The target is an HTH asnC-type domain-containing protein from Bacteroidota: MDTLDKTDLQILRTLQENARLTTKELAARVSLSSTPVFERLKRLESGGYIKKYIAVLDAEKLNQGFVVFCSVKLRRLNRDIAAEFTRMIQGIPEVTECYNISGSYDYLLKIHAPNMKYYQEFILNVLGTIDSLGSLESTFVMDEVKHEYGIHI

The starting design is a 65-residue minibinder: SEEAFRKQLLQYFAFSYVTKYMFEGGLTEEQIYQKVYDKLKAEGRKFNEQQLKDFVHEFYQMLKQ

Modelled complex:
């Protein structure tokens, strides 16, 4: 399916707000019966427009509210070093996002921790052991002003 | 409090910059202190110099290991 129609988009918008709706409830919201909605939903899932369903958690209530963006410069940028770094990052659960970026640094990481002391030890004992690291700069989140979990469609 | 908030902010700056300069290597603790001091002054930040020295020393010793 190369393009989405208006009903497909309405389904996606609705699910971004509440993915726990039954097929019947979703059908009512988009003015269709359950069968065509179920078929559209399966196509959206199989087509990769819906990648997965997850719960959005309150990090602060779960003692994971200390957020740091960490900018990383590799000691040398080549294919082997980048591959090793990205492989190692995949195994580090505190890092919830990692982006290869343009600019002065090579990667931007988002890290969740319970507090500053934990983060200091994480830098020393986890990131500090990665041989490919050349430079590291921490940017501490003082307040989350806006964080949209859906996308505008 | 206002003083506690400013100290926490200074801790964050100190940790960030000490970490950066330590990973880049080649600097003594005193050289790192001076670079952090100069950077904070260039940004127009006001801070307690003794608190900065204490944070730089603490983080330098921690990361040196």
């Amino acid at each position: 399916m190369d393009t989405l129609d208006k009903t497909d988009l309405q389904i996606l918008r609705t699910l971004q707000e509440n993915a726990r709706l039954t097929t019947k409830e979703l059908a009512a919201r988009v003015s269709l019966s359950s069968t065509p909605v179920f078929e559209r939903l399966k196509r959206l899932e199989s087509g990769g427009y819906i990648k997965k369903y997850i719960a959005v958690l309150d990090a602060e209530k779960l003692n994971q509210g200390f957020v740091v963006f960490c900018s990383v410069k590799l000691r040398r940028l080549n294919r082997d070093i980048a591959a090793e770094f990205t492989r190692m990052i995949q195994g580090i659960p505190e890092v919830t996002e990692c982006y290869n970026i343009s600019g002065s640094y090579d990667y931007l990481l988002k890290i969740h921790a319970p507090n500053m002391k934990y983060y200091q030890e994480f830098i020393l004992n986890v990131l500090g052991t990665i041989d490919s690291l050349g430079s590291l700069e921490s940017t501490f989140v003082m307040d989350e002003v806006k964080h949209e979990y859906g996308i505008h469609i | 409090s206002e003083e506690a908030f400013r100290k926490q902010l200074l801790q964050y700056f100190a940790f960030s910059y000490v970490t950066k300069y330590m990973f880049e290597g080649g600097l003594t603790e005193e050289q790192i202190y001076q670079k952090v001091y100069d950077k904070l002054k260039a940004e127009g930040r006001k801070f307690n110099e003794q608190q900065l020295k204490d944070f730089v020393h603490e983080f330098y010793q921690m990361l040196k290991q």

Nothing here is measured experimentally; structures and binding effects alike are computational predictions. Residues numbered up to 65 belong to the binder, and higher numbers to the target.

Binder helix 1 supplies most of the contacts. F5 and L9 lie against the target's M142, while Q11, Y12 and F15 gather around M116. S16, K20 and E24 hydrogen-bond along the target strand from S135 to S138, and F23 sits beside L133 and L136. From helix 3, M62 reaches Q120. Each trial mutates the parent, the best design so far.

## Trial 1

M62F replaces the helix 3 methionine resting against Q120. The design ranks higher. F62 keeps Q120 and adds E121 and L124, suggesting that a broad ring covers this target helix better than a thin chain. The mutation is carried forward.

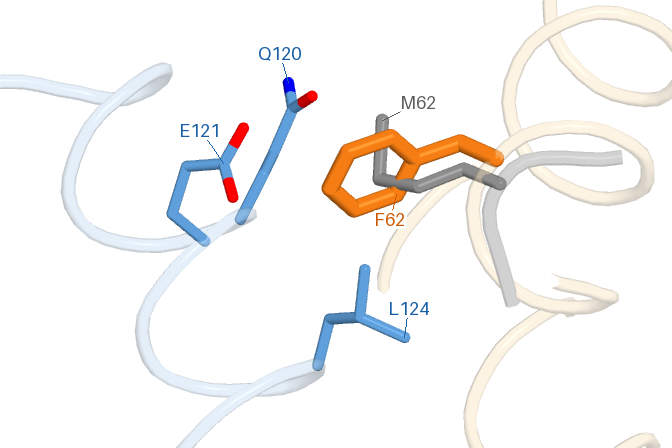
M62F beside Q120, E121 and L124, with the old side chain gray, the new one orange and target residues blue. Throughout, dashed lines are the polar contacts of just the one model drawn; the text counts only contacts that most of the models share.

## Trial 2

F15K swaps out the helix 1 ring that contacts M116, Y119, Q120 and I123. Predicted binding is sharply reduced, and the binder cannot be placed reliably. A charge is probably costly in this largely nonpolar patch.

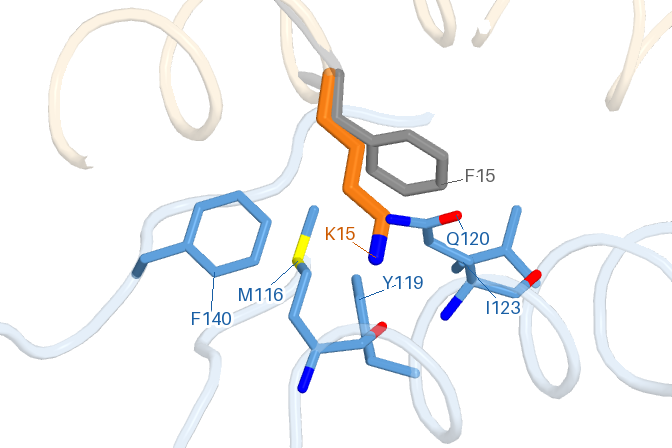
F15K, overlaid on the parent's pose, with M116, Y119, Q120, I123 and F140.

## Trial 3

Q8W, L9Y and Q65N come together. Q8 grazes M142, L9 rests on it, and the terminal Q65 lies against L124. The variant ranks far lower. Both new rings meet M142, but N65 hardly reaches L124, and the F5–M142 and Q11–M116 contacts disappear. The added bulk may displace neighbors, though no mutation is isolated.

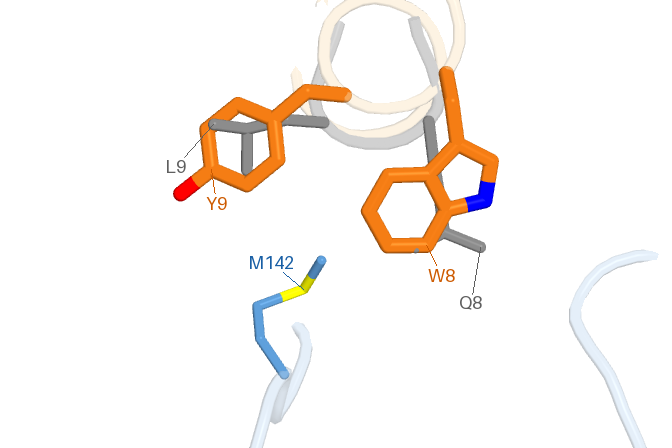
L9Y and Q8W beside M142.

## Trial 4

Y12D changes the tyrosine set among F66, M116, F140 and M142, while F62Y alters the ring on Q120, E121 and L124. The calculation strongly disfavors the pair, and no dependable pose emerges. A carboxylate in that hydrophobic cluster is the likelier cause, although F62Y may contribute.

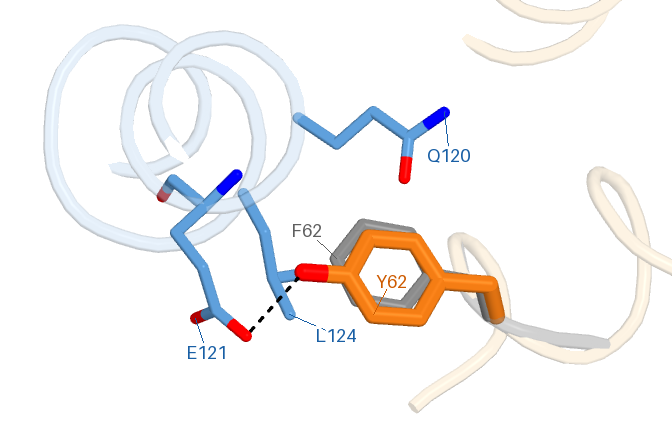
F62Y with Q120, E121 and L124.

## Trial 5

L9H and F59H replace a leucine on M142 and a phenylalanine skimming Q120. The modelled interface deteriorates. Both histidines make only faint contact; Y17 gains a hydrogen bond to E137, while F15 trades I123 for F140 and Q11 leaves M116. Lost hydrophobic surface is a plausible cost.

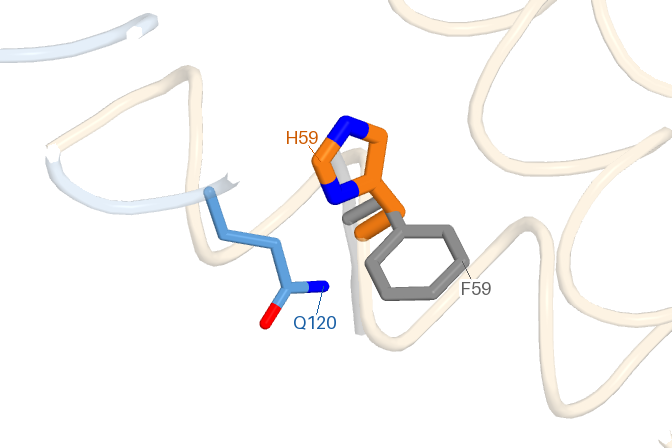
F59H near Q120.

## Trial 6

S16G removes the serine that touches S138 and hydrogen-bonds to its backbone. The result is inferior by the score. Glycine only brushes S138 and F140, and Q11 loses M116. The missing hydroxyl likely matters, and glycine may also loosen the helix.

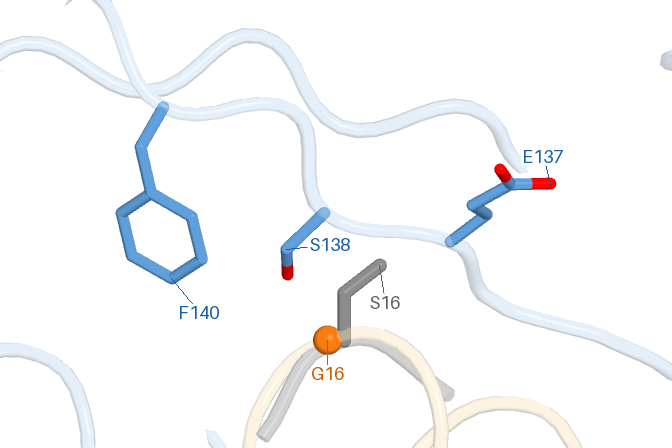
S16G near E137, S138 and F140.

## Trial 7

F5Y, F62Y and Q65V alter the residues on M142, on the Q120–L124 patch and on L124, respectively. This combination ranks lower. Y5 retains M142 and Y62 hydrogen-bonds to both the side chain and backbone of E121, but V65 loses hold of the target. The new bonds may not repay desolvation or the lost terminal contact.

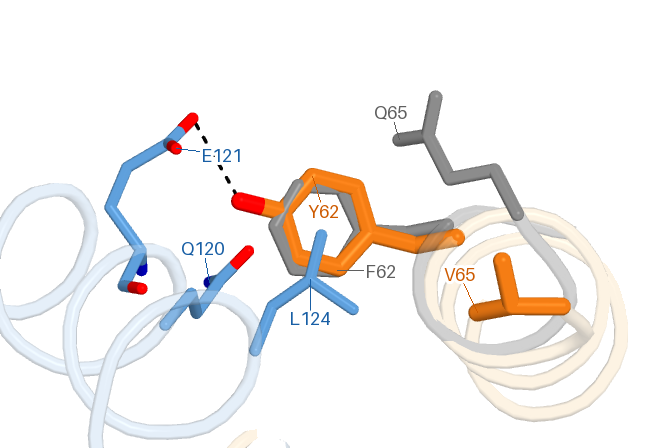
F62Y and Q65V with Q120, E121 and L124.

## Trial 8

Q65Y alone changes the terminal glutamine lying against L124. Predicted binding is reduced. The tyrosine scarcely meets L124, and Q11 loses M116. Glutamine seems to fit this edge better than a bulky ring.

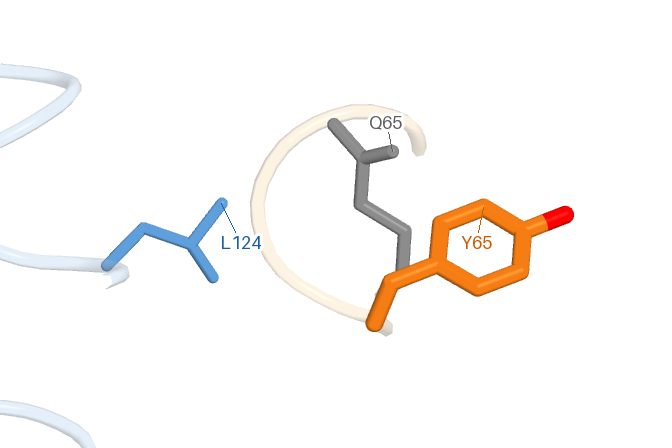
Q65Y beside L124.

## Trial 9

F5R and Q11M replace helix 1 residues touching M142 and M116, respectively. The calculation favors the pair, and this design becomes the parent. Both new side chains touch those methionines only lightly, so the contacts do not explain the gain.

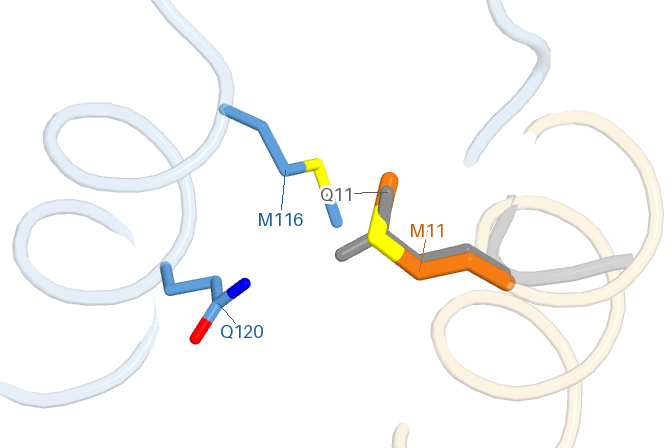
Q11M near M116 and Q120.

## Trial 10

K7R changes a residue without lasting target contact, and Y12M changes the ring among F66, M116, F140 and M142. Predicted binding is essentially unchanged, so the parent stays. R7 remains off the interface, and M12 keeps all but M116. Set against Y12D, this suggests that hydrophobic bulk matters more here than aromaticity.

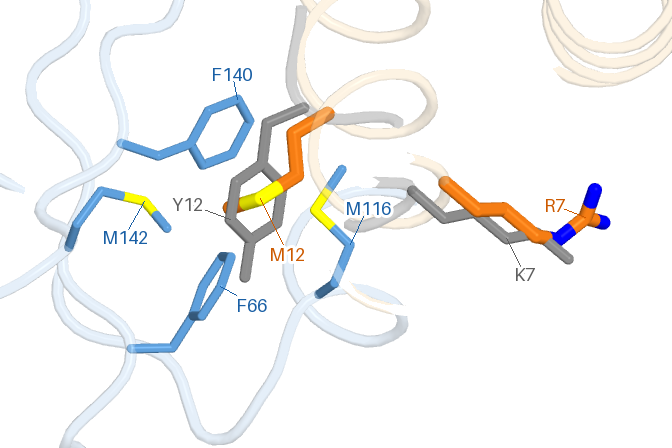
Y12M and K7R, shown with F66, M116, F140 and M142.

## Trial 11

F23M replaces a ring now contacting I123, L127, G128, L133 and L136. The variant ranks about level and is not adopted. M23 keeps L133 and L136 but shifts toward G134 and S135, while K20 loses its backbone bond to L136. This hollow apparently accepts either hydrophobic shape.

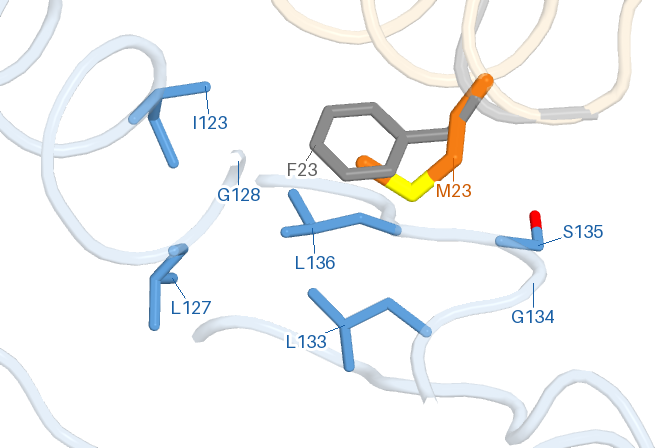
F23M among I123, L127, G128 and L133 through L136.

## Trial 12

E24Q, Q31E and L63F are combined. E24 hydrogen-bonds to S135, Q31 is off the interface, and L63 grazes I123 and L124. The modelled interface deteriorates. F63 settles onto both residues and E31 stays clear, but Q24 touches S135 without bonding. K20 exchanges its Y105 hydrogen bond for a salt bridge with E137, and Q65 leaves L124. The disturbed polar network may outweigh the added packing.

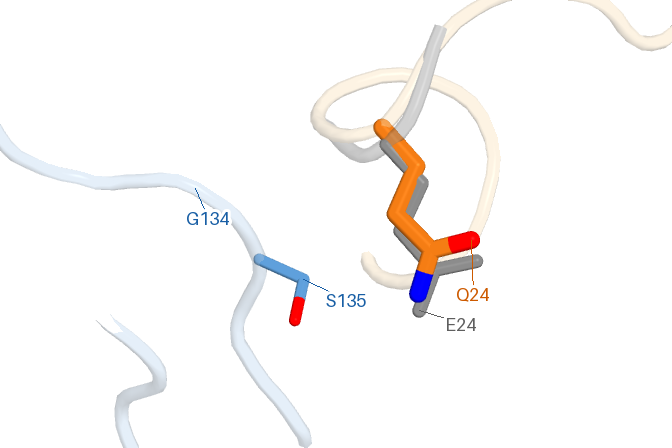
E24Q beside G134 and S135.

## Trial 13

E24D shortens the hydrogen-bonding partner of S135, and L63F again enlarges the leucine near I123 and L124. The design is inferior by the score. F63 contacts both, but D24 meets G134 and S135 without a hydrogen bond, and K20 again abandons Y105 for E137. Charge alone seems insufficient at position 24; glutamate's reach may matter too.

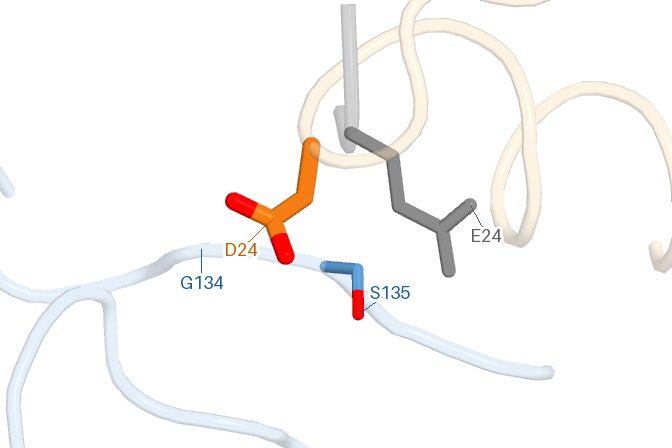
E24D beside G134 and S135.

## Trial 14

R5Y and Y17M change residues that lightly touch M142 and E137, respectively. The calculation is about indifferent, and the parent is retained. Each new side chain makes firmer contact with its partner, suggesting that extra contact at these margins is not enough by itself.

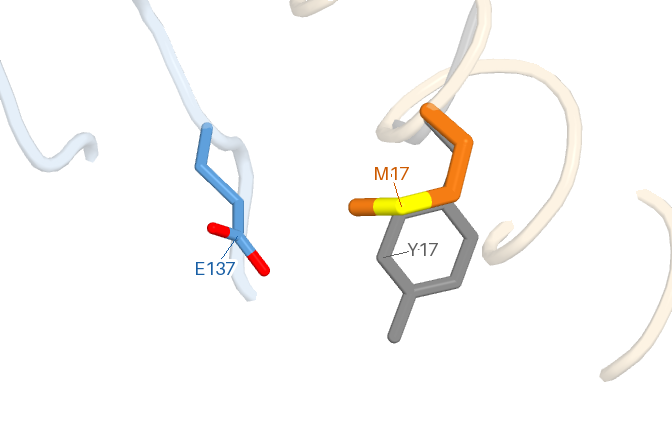
Y17M beside E137.

## Trial 15

E24Q alters the S135 partner, and Q65M the residue on L124. Predicted binding is greatly reduced. Q24 merely skims G134 and S135, M65 hardly touches L124, and K20 once more trades Y105 for E137. Weakening both sites probably compounds the loss.

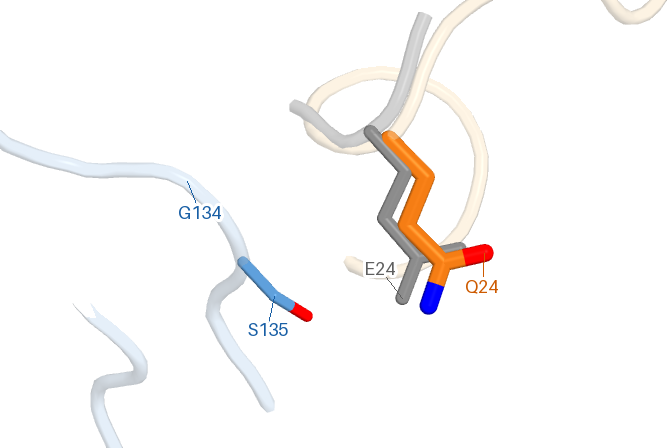
E24Q near G134 and S135.

## Trial 16

Y17F, T19S and L63F all change light contacts: Y17 with E137, T19 with I123 and L136, and L63 with I123 and L124. The modelled interface improves, and all three are carried forward. F17 rests against E137, F63 covers I123 and L124, and S19 brushes only L136. K20 loses its backbone bond to L136. Fuller packing may help, but credit cannot be divided. With E24 intact here, the result hints that changing E24 hurt the earlier L63F variants.

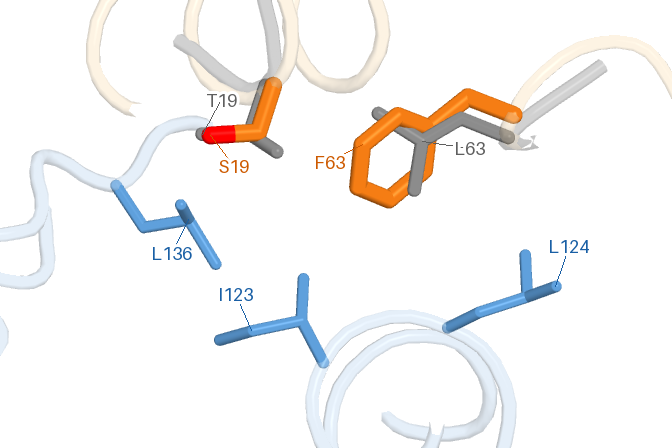
L63F and T19S with I123, L124 and L136.

## Trial 17

S16A, F17N and E24K replace the residues bonded to the S138 backbone, resting on E137 and bonded to S135. The variant ranks far lower. A16 and K24 still touch their partners but form no hydrogen bonds, N17 loses steady contact, and K20 loses a bond it makes to S135 in the parent. Stripping so much from the strand likely explains the drop.

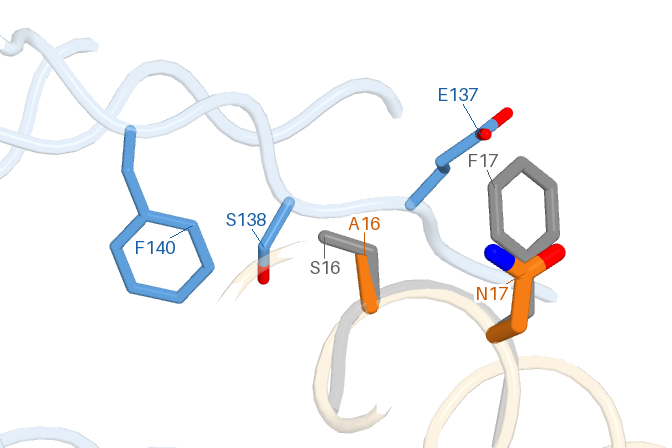
S16A and F17N near E137, S138 and F140.

## The final design

The best design comes from trial 16 and carries F5R, Q11M, Y17F, T19S, M62F and L63F. It ranks far higher than the start, with a confidently predicted interface.

Its sequence is: SEEARRKQLLMYFAFSFVSKYMFEGGLTEEQIYQKVYDKLKAEGRKFNEQQLKDFVHEFYQFFKQ

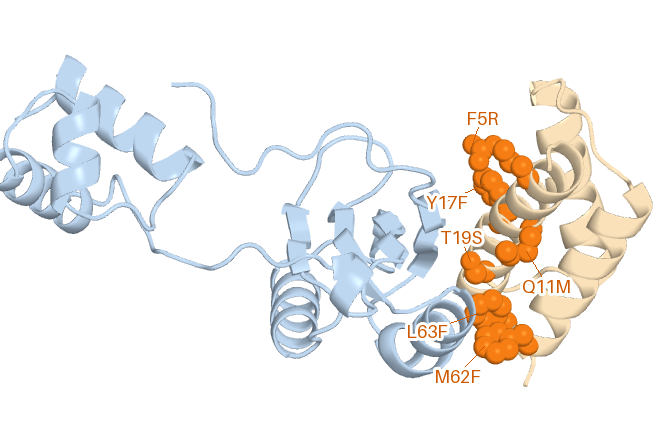
The final complex, with the target pale blue, the binder pale orange and side chains that differ from the start as orange spheres.

The predictions favor a hydrophobic core along binder helix 1: F15 against M116, Y119, I123 and F140, tyrosine or methionine at 12 by F66, F140 and M142, and phenylalanine or methionine at 23 by L133 and L136. On helix 3, they favor F62 over Q120, E121 and L124. F63 beside it and F17 on E137 belong to the best design, though neither is tested alone.

Along the target strand, the predictions favor specific hydrogen bonds: S16 to the S138 backbone, E24 to S135, and K20 to Y105 and S135. Every variant that changes S16 or E24 ranks lower, even when a K20–E137 salt bridge appears. The same holds for variants that change L9, on M142, or Q65, on L124, although mostly in combination with other mutations. The things to avoid are charge at 12 or 15, crowding around M142, and giving up these hydrogen bonds for contacts elsewhere.